# Editing a nanobody against a Chloroflexota response regulator

The target is a response regulator from Chloroflexota, or possibly one domain of it: MAKILIAEDERDIRDLISFTLRFAGHDVVSASNGEEAFEKALVEIPDLILMDVRMPRMTGYEACKRMKSEESVKMIPVVFLSAKGQESEVHQGLDAGAVEYILKPFSPDQLTERVRVLLDQYRK

The starting binder is a nanobody (VHH) of 116 residues: QLQLVESGGGLVQAGGSLRLSCTASGSVIVMGWFRQGPGKEREFVAYIFWDSDMIYYADSVKGRFTISRDNAKNTLYLQMNSLKSEDTAVYYCAAIDEEDETKVVWGKGTRVTVSS

Predicted starting complex, target first:
Amino acid sequence: MAKILIAEDERDIRDLISFTLRFAGHDVVSASNGEEAFEKALVEIPDLILMDVRMPRMTGYEACKRMKSEESVKMIPVVFLSAKGQESEVHQGLDAGAVEYILKPFSPDQLTERVRVLLDQYRK
Amino acid sequence: QLQLVESGGGLVQAGGSLRLSCTASGSVIVMGWFRQGPGKEREFVAYIFWDSDMIYYADSVKGRFTISRDNAKNTLYLQMNSLKSEDTAVYYCAAIDEEDETKVVWGKGTRVTVSS
Repeated sequence: MAKILIAEDERDIRDLISFTLRFAGHDVVSASNGEEAFEKALVEIPDLILMDVRMPRMTGYEACKRMKSEESVKMIPVVFLSAKGQESEVHQGLDAGAVEYILKPFSPDQLTERVRVLLDQYRK
Repeated sequence: QLQLVESGGGLVQAGGSLRLSCTASGSVIVMGWFRQGPGKEREFVAYIFWDSDMIYYADSVKGRFTISRDNAKNTLYLQMNSLKSEDTAVYYCAAIDEEDETKVVWGKGTRVTVSS
């Protein structure tokens, strides 16, 4: 299984994602904002980063840009979590180096399967 | 050391009902039900956060299954109504241990067989 960093400012959503992926057998590190996500990425060196598009203090776009400018973490795939209506922010994030997005809302099964596919695609 | 003990599985006719129970020996953050059908991977059924009203269901069981808890008995329940042959599986209780949030604890499972 993999080490996954999740960045999500809403506790209920953060907990849902964290526990869903832990039940699937992944090691999960969580962050509540973009700055924390960047700092933890440098320390934890995850296999995959799931990051909400909008967060306080530092947006997902800004955090992704910082990660992609750091040699130690720039190769780690970043996947955005977006809501309907956030298409322009998603485009900005993809331009900043994110590889894909996952549309909210999602069920635990949808998240588990999507993460499995992403890990197979980008981890090798 | 956290332990989970499931009970309530059995043989039931399609359209029938069963109630599963899982008793935890210690403090938990979240508990849930998973299942593994013949020749299939283990899949999510439902889970509930112990200190809040957050509940989540797999799409395949929404409207038919109800997860609940009894805090006084430290027990998780799954009420399964309108059972289908596709619901045949070993049902596992799982929990995140409050004392070690990195650790998933699994029960040994209880078998549910739905005859058509």

The site lies on the target's helices. L16, F19 and F23 form a hydrophobic patch, accompanied by charged R11, D12, D15 and R22, while P108 and D109 contribute from later in the chain. Residues are numbered sequentially along each chain, without an antibody numbering scheme.

All structures and binding changes here are computed predictions, with nothing measured in the lab. Each mutant is made from the baseline, the best design so far, and replaces it only if predicted binding improves.

## Y56G

Y56G removes a side chain from the binder and reduces predicted binding. The tyrosine rests against the target's L16, and with glycine the nanobody can no longer be placed with confidence. Lost hydrophobic contact is a likely cause, though glycine may also loosen the backbone. Y56 stays.

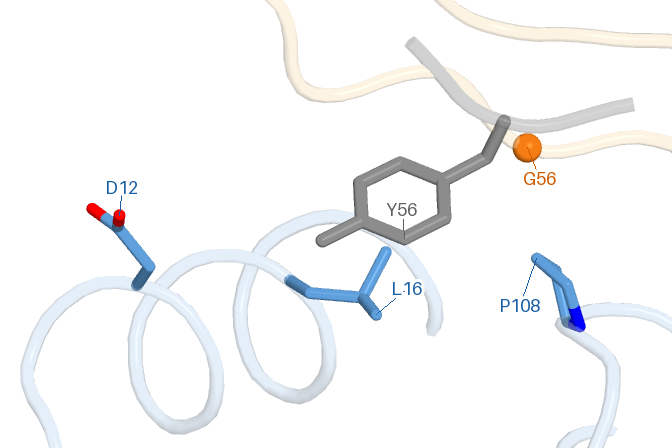
Y56G, with the old side chain in gray, the new residue in orange and target residues D12, L16 and P108 in blue. Here and below, any dashes link polar atoms that lie close in one sampled model; the text counts only contacts that most of the models share.

## M54R

With M54R, predicted binding is improved. Methionine only lies against the target's D12, whereas arginine contacts D12 and D15 and forms salt bridges with both. Matching these acidic residues with a positive charge appears to outweigh the cost of approaching the target's R11, which is also positive. M54R joins the baseline.

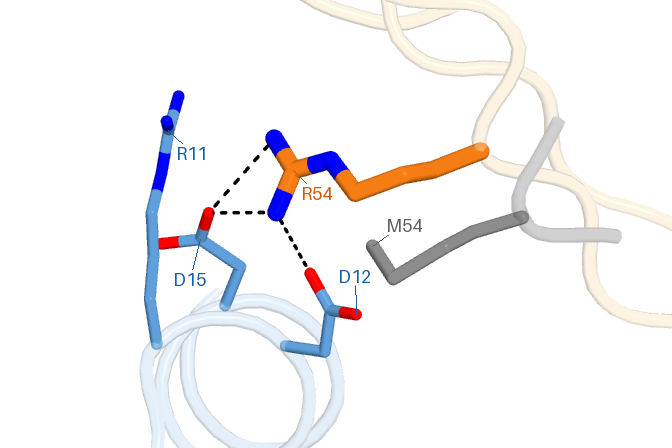
M54R beside the target's R11, D12 and D15.

## A94F + I96Q

A94F + I96Q sharply reduces predicted binding. In the baseline, the binder's A94 touches target F23, and its I96 touches both F19 and F23. The mutant has no reliable docked position. Phenylalanine may crowd a space that fits alanine, and polar glutamine may suit the aromatic patch poorly, but this pair cannot separate the effects.

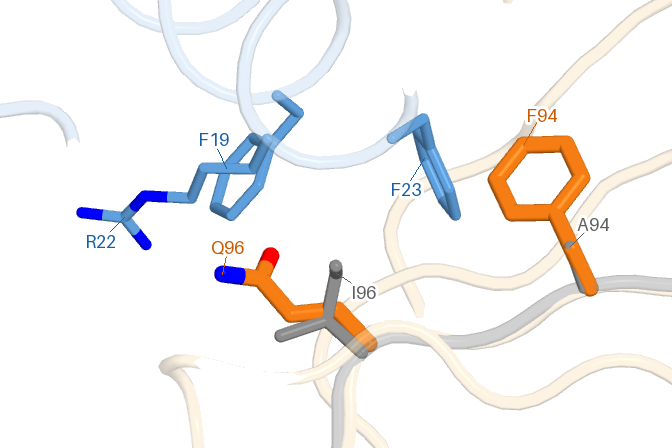
A94F + I96Q laid onto the baseline's pose, with target F19, R22 and F23.

## F49W

Predicted binding is essentially unchanged by F49W. Phenylalanine sits against the target's D15 and F19, and the larger tryptophan keeps both while also reaching L16. There seems to be room for a bigger ring, but the extra contact brings no clear benefit, so the baseline keeps F49.

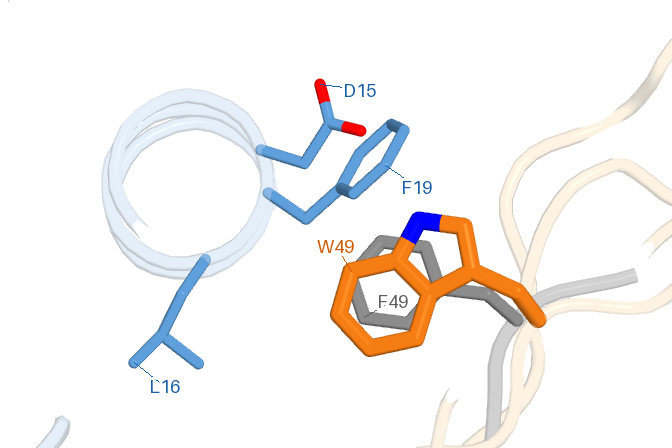
F49W with target residues D15, L16 and F19.

## D51R

D51R reverses a charge on the binder and improves predicted binding. Neither residue holds a steady contact with the target, so direct contacts do not explain the gain. Nearby, the binder's R54 is no longer close to target R11 and stops packing against D15, while its Y47 stops packing against target T20.

One possibility is that a more positive loop is a better electrostatic match for the target's D12 and D15. D51R is carried forward alongside M54R.

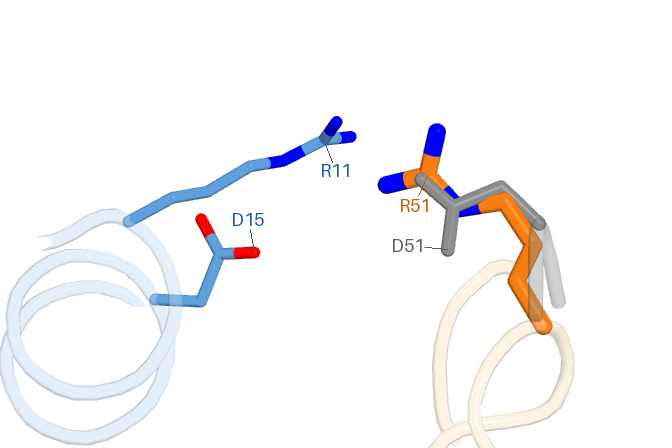
D51R and the target's R11 and D15.

## R54Y

R54Y leaves predicted binding reduced. Tyrosine still touches the target's D12, but being neutral, it cannot keep arginine's salt bridge. This suggests that in the current baseline, charge adds something at position 54 that contact alone does not. Arginine is retained.

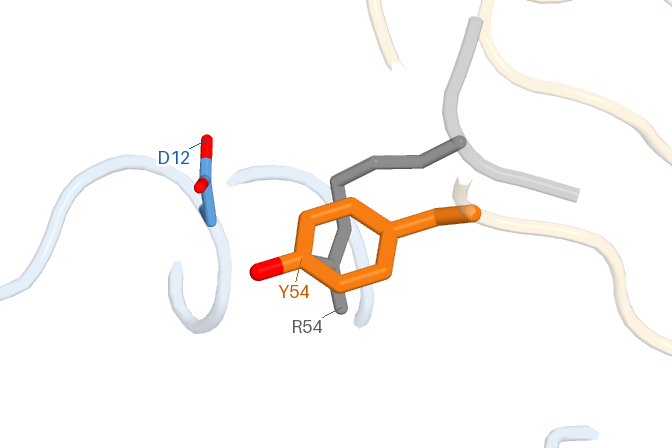
R54Y next to target D12.

## A94Y

A94Y causes a large reduction in predicted binding. Alanine's methyl group fits against the target's F23, and tyrosine in its place leaves the complex without a trustworthy arrangement. Here the edit stands alone, so the loss belongs to position 94. The likeliest explanation is that an aromatic ring competes for the space F23 needs.

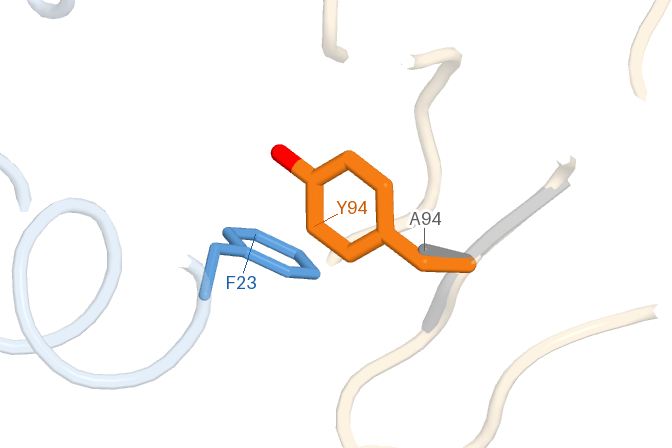
A94Y superimposed on the baseline's pose, with target F23.

## Y47F + F49K + Y56M + A95F

Predicted binding is greatly reduced by Y47F + F49K + Y56M + A95F. Beforehand, the binder's Y47 hydrogen-bonds to target T20 and touches F23 and P108. Its F49 meets D15 and F19, its Y56 meets L16 and P108, and its A95 only grazes F23.

The mutant's placement is too uncertain to read new contacts from. Putting a charged lysine beside F19 while removing the ring at 56 could disrupt hydrophobic packing, although no single edit can be blamed.

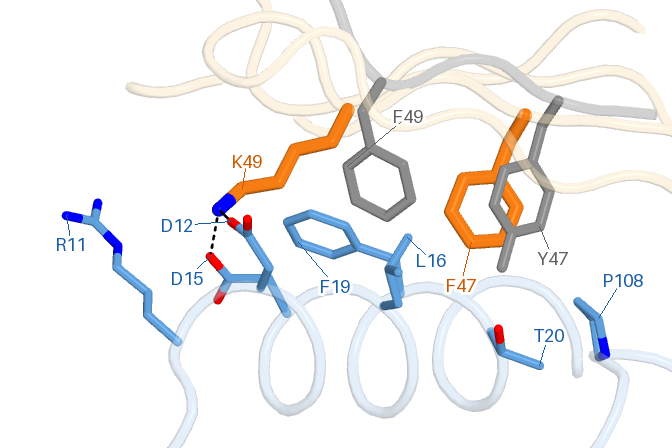
Y47F + F49K among target residues R11, D12, D15, L16, F19, T20 and P108.

## I29V + Y47W + R54H + A94W

Combining I29V + Y47W + R54H + A94W strongly reduces predicted binding. The original residues span the site: I29 touches target F19, Y47 meets T20, F23 and P108, R54 pairs with D12, and A94 touches F23. No dependable binding geometry emerges after the edits. Tryptophan at 94 fits the crowding explanation suggested by A94Y, though the other edits may contribute.

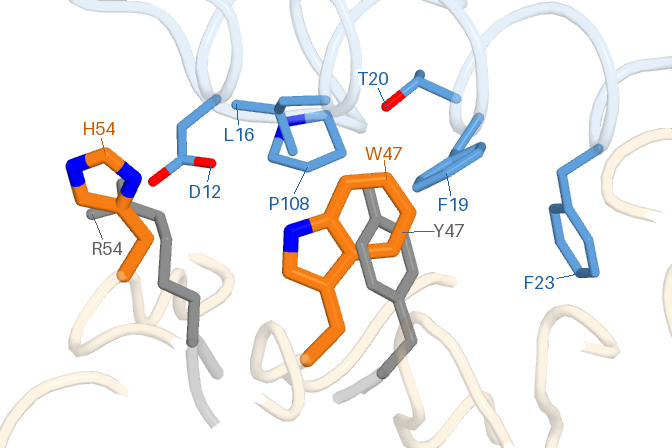
Y47W + R54H with the target's D12, L16, F19, T20, F23 and P108.

## Y47S + A94D

The Y47S + A94D mutant shows much reduced predicted binding. Serine removes the tyrosine that reaches target T20, F23 and P108, and aspartate replaces the methyl group against F23. Where the nanobody then sits is unresolved. Burying a negative charge against a phenyl ring is generally costly, which makes A94D a plausible cause, but it is not tested alone.

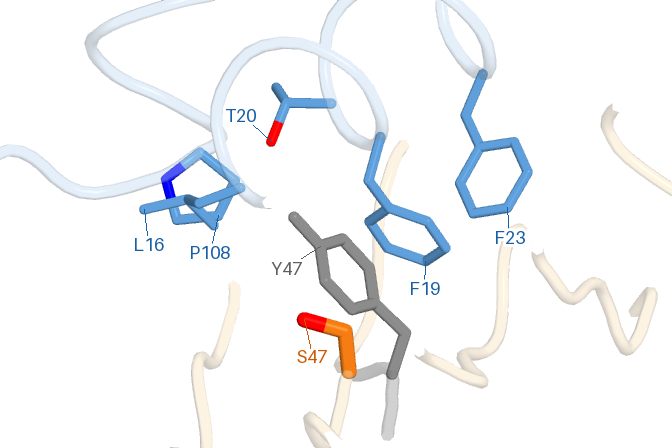
Y47S with target L16, F19, T20, F23 and P108.

## Y47I + Y56R + E101S + T102I

With Y47I + Y56R + E101S + T102I, predicted binding is heavily reduced. In the baseline, the two tyrosines between them contact target L16, T20, F23 and P108. The binder's E101 makes a backbone hydrogen bond with target R22, which its T102 just brushes.

The mutant yields no convincing complex. Arginine may be a poor partner for nonpolar L16 and P108, but the cause remains open. The baseline is still the starting design with D51R + M54R.

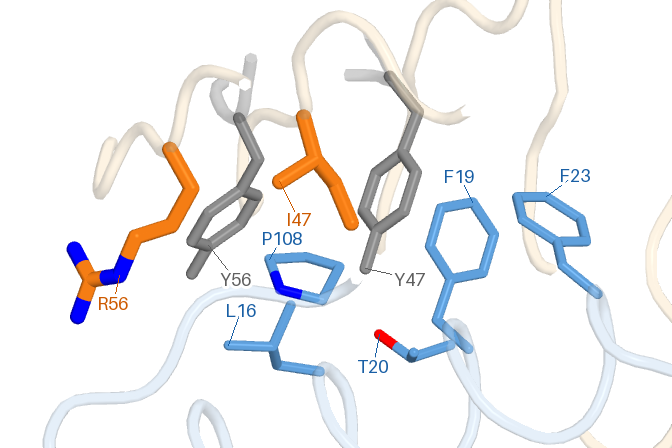
Y47I + Y56R near the target's L16, F19, T20, F23 and P108.

## I29V + S52N

I29V + S52N improves predicted binding. Valine, one carbon smaller than isoleucine, keeps the contact with target F19. Serine at 52 has no lasting partner on the target, while the longer asparagine hydrogen-bonds to D12.

The binder's arginines also trade roles: R51 gains a salt bridge with D12 and packs against target R11, as R54 gives up its packing and salt bridge with D12. This rearranged polar network may explain the improvement, though neither edit is isolated. Both enter the baseline.

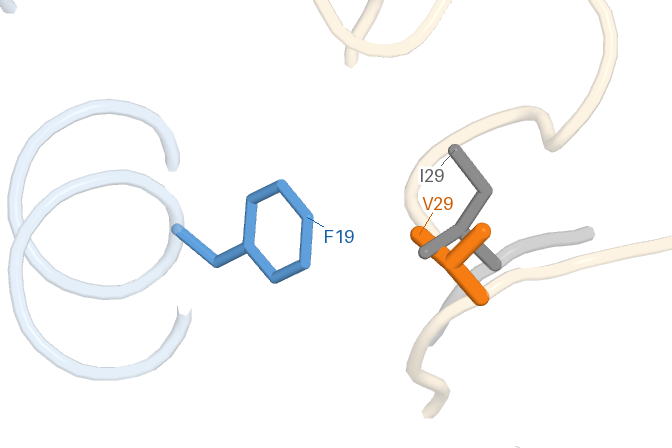
I29V beside target F19.

## F49Y + R51Q

Predicted binding is sharply reduced with F49Y + R51Q. Tyrosine at 49 keeps contact with target D15 and F19 and hydrogen-bonds to the backbone of D15 and L16, but loses phenylalanine's packing against L16. Glutamine at 51 makes no steady contact, giving up arginine's salt bridges with D12 and D15 and its contact with R11.

The binder's N52 also loses its bond to D12, and its E101 no longer touches F19. The new hydrogen bonds apparently cannot make up for these losses, and neither edit is kept.

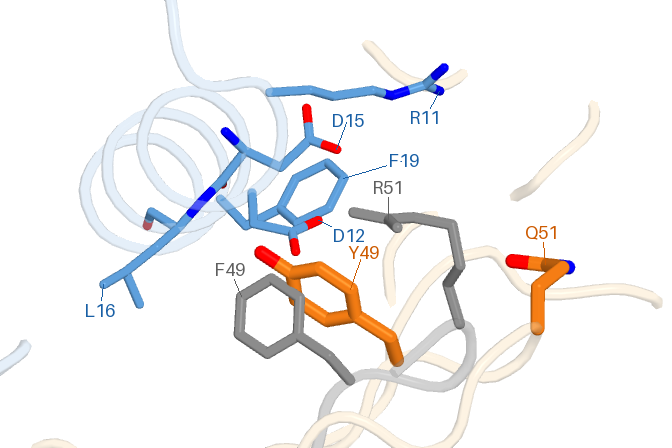
F49Y + R51Q with target residues R11, D12, D15, L16 and F19.

## Y56M

On its own, Y56M reduces predicted binding. Tyrosine spans the target's L16 and P108, whereas methionine reaches only P108. Elsewhere, the binder's I96 gains contact with target R22 and its E101 loses contact with F19. Together with Y56G, this suggests that the broad ring is useful for covering L16. The tyrosine remains.

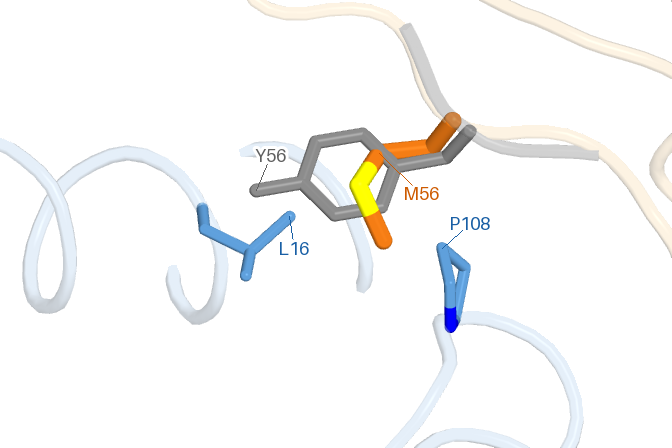
Y56M alongside the target's L16 and P108.

## I96V + E101I

I96V + E101I greatly reduces predicted binding. Valine still touches target F19 and F23, and the backbone hydrogen bond between position 101 and target R22 survives. Only the packing of 101 against F19 disappears, which hardly explains so large a drop. A looser fit at 96, or the loss of a negative charge near R22, might contribute.

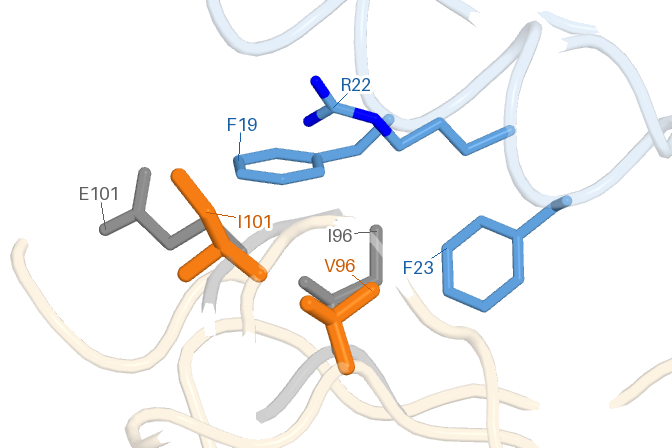
I96V + E101I with target F19, R22 and F23.

## V30S + Y47M + Y56I + I96W

For V30S + Y47M + Y56I + I96W, predicted binding is again much reduced. The binder's V30 and I96 each contact target F19 and F23 beforehand, and both tyrosines touch L16 and P108, with Y47 also reaching T20 and F23. The mutant cannot be positioned reliably. A polar residue at 30 and a bulky one at 96 could spoil the fit around the target's rings, but their shares are unknown.

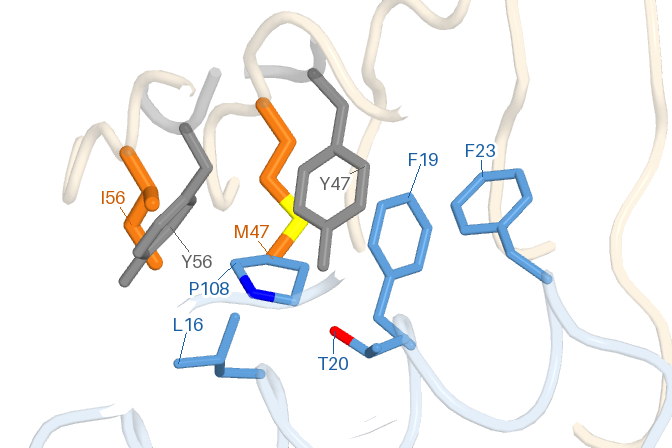
Y47M + Y56I and target residues L16, F19, T20, F23 and P108.

## D53G

D53G leaves predicted binding about the same. Neither aspartate nor glycine engages the target consistently, so this side chain seems to matter little despite sitting next to the binder's N52. The baseline does not change.

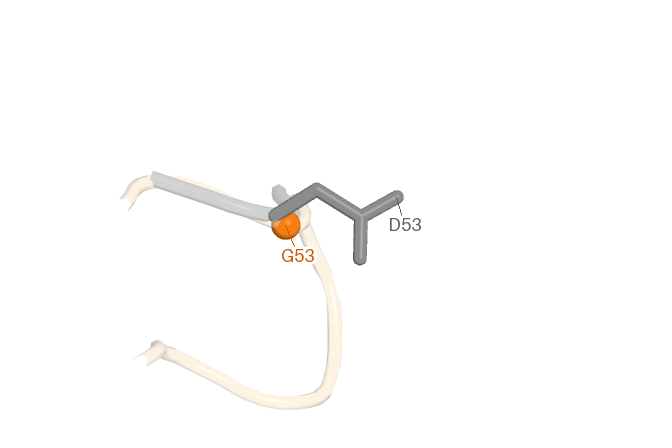
D53G, with no target residue close enough to be drawn.

## Y47S + W50T + D53G + K103N

Y47S + W50T + D53G + K103N improves predicted binding. Tyrosine at 47 contacts target L16, F23 and P108 and hydrogen-bonds to T20, while serine only skims P108. Positions 50, 53 and 103 have no steady target contact before or after, and the binder's F49 loses its contact with D15.

The contacts do not account for the gain, which may come from changes within the nanobody itself. Y47 is evidently dispensable in this setting, adding to the suspicion that A94D drives the loss in Y47S + A94D. All four edits are carried forward.

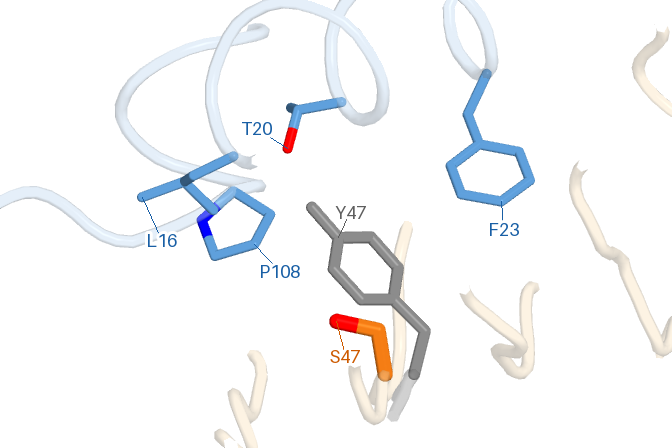
Y47S beside the target's L16, T20, F23 and P108.

## The final design

The best design carries I29V + Y47S + W50T + D51R + S52N + D53G + M54R + K103N. Its predicted binding is greatly improved over the start, and its interface is modelled with confidence.

Its sequence is: QLQLVESGGGLVQAGGSLRLSCTASGSVVVMGWFRQGPGKEREFVASIFTRNGRIYYADSVKGRFTISRDNAKNTLYLQMNSLKSEDTAVYYCAAIDEEDETNVVWGKGTRVTVSS

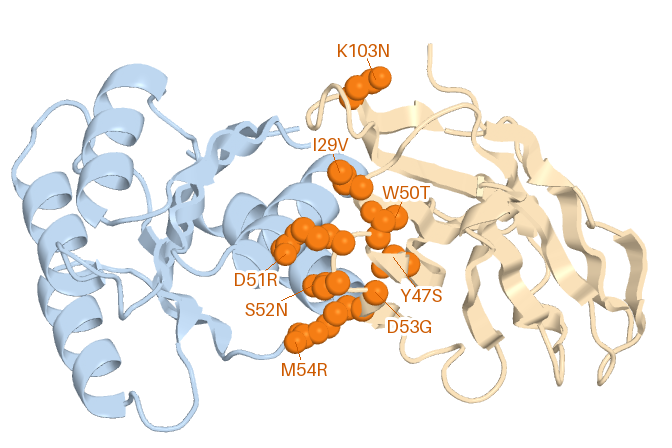
The final complex, with the target in pale blue, the binder in pale orange and side chains that differ from the start as orange spheres.

## What this target wants from a binder

The predictions favor a close, mostly hydrophobic fit around the target's F19 and F23. The binder's V29, V30, F49 and I96 cover F19, while V30, F34, A94, I96, V104 and W106 surround F23. Alanine is preferred at 94, where every mutant with a bulky or charged replacement fares far worse. Position 49 accepts phenylalanine or tryptophan.

Around that core, tyrosine is favored at 56 to span target L16 and P108, and the binder's F44 lies against P108 and D109. Its E101 touches F19 and makes a backbone hydrogen bond with R22, and is best kept together with I96.

At the target's D12 and D15, the predictions favor a positive side chain that can form salt bridges, supplied first by R54 and finally by R51, with N52 adding a hydrogen bond. They argue against neutralizing the arginine that holds those bridges, crowding F23, or removing the ring at 56.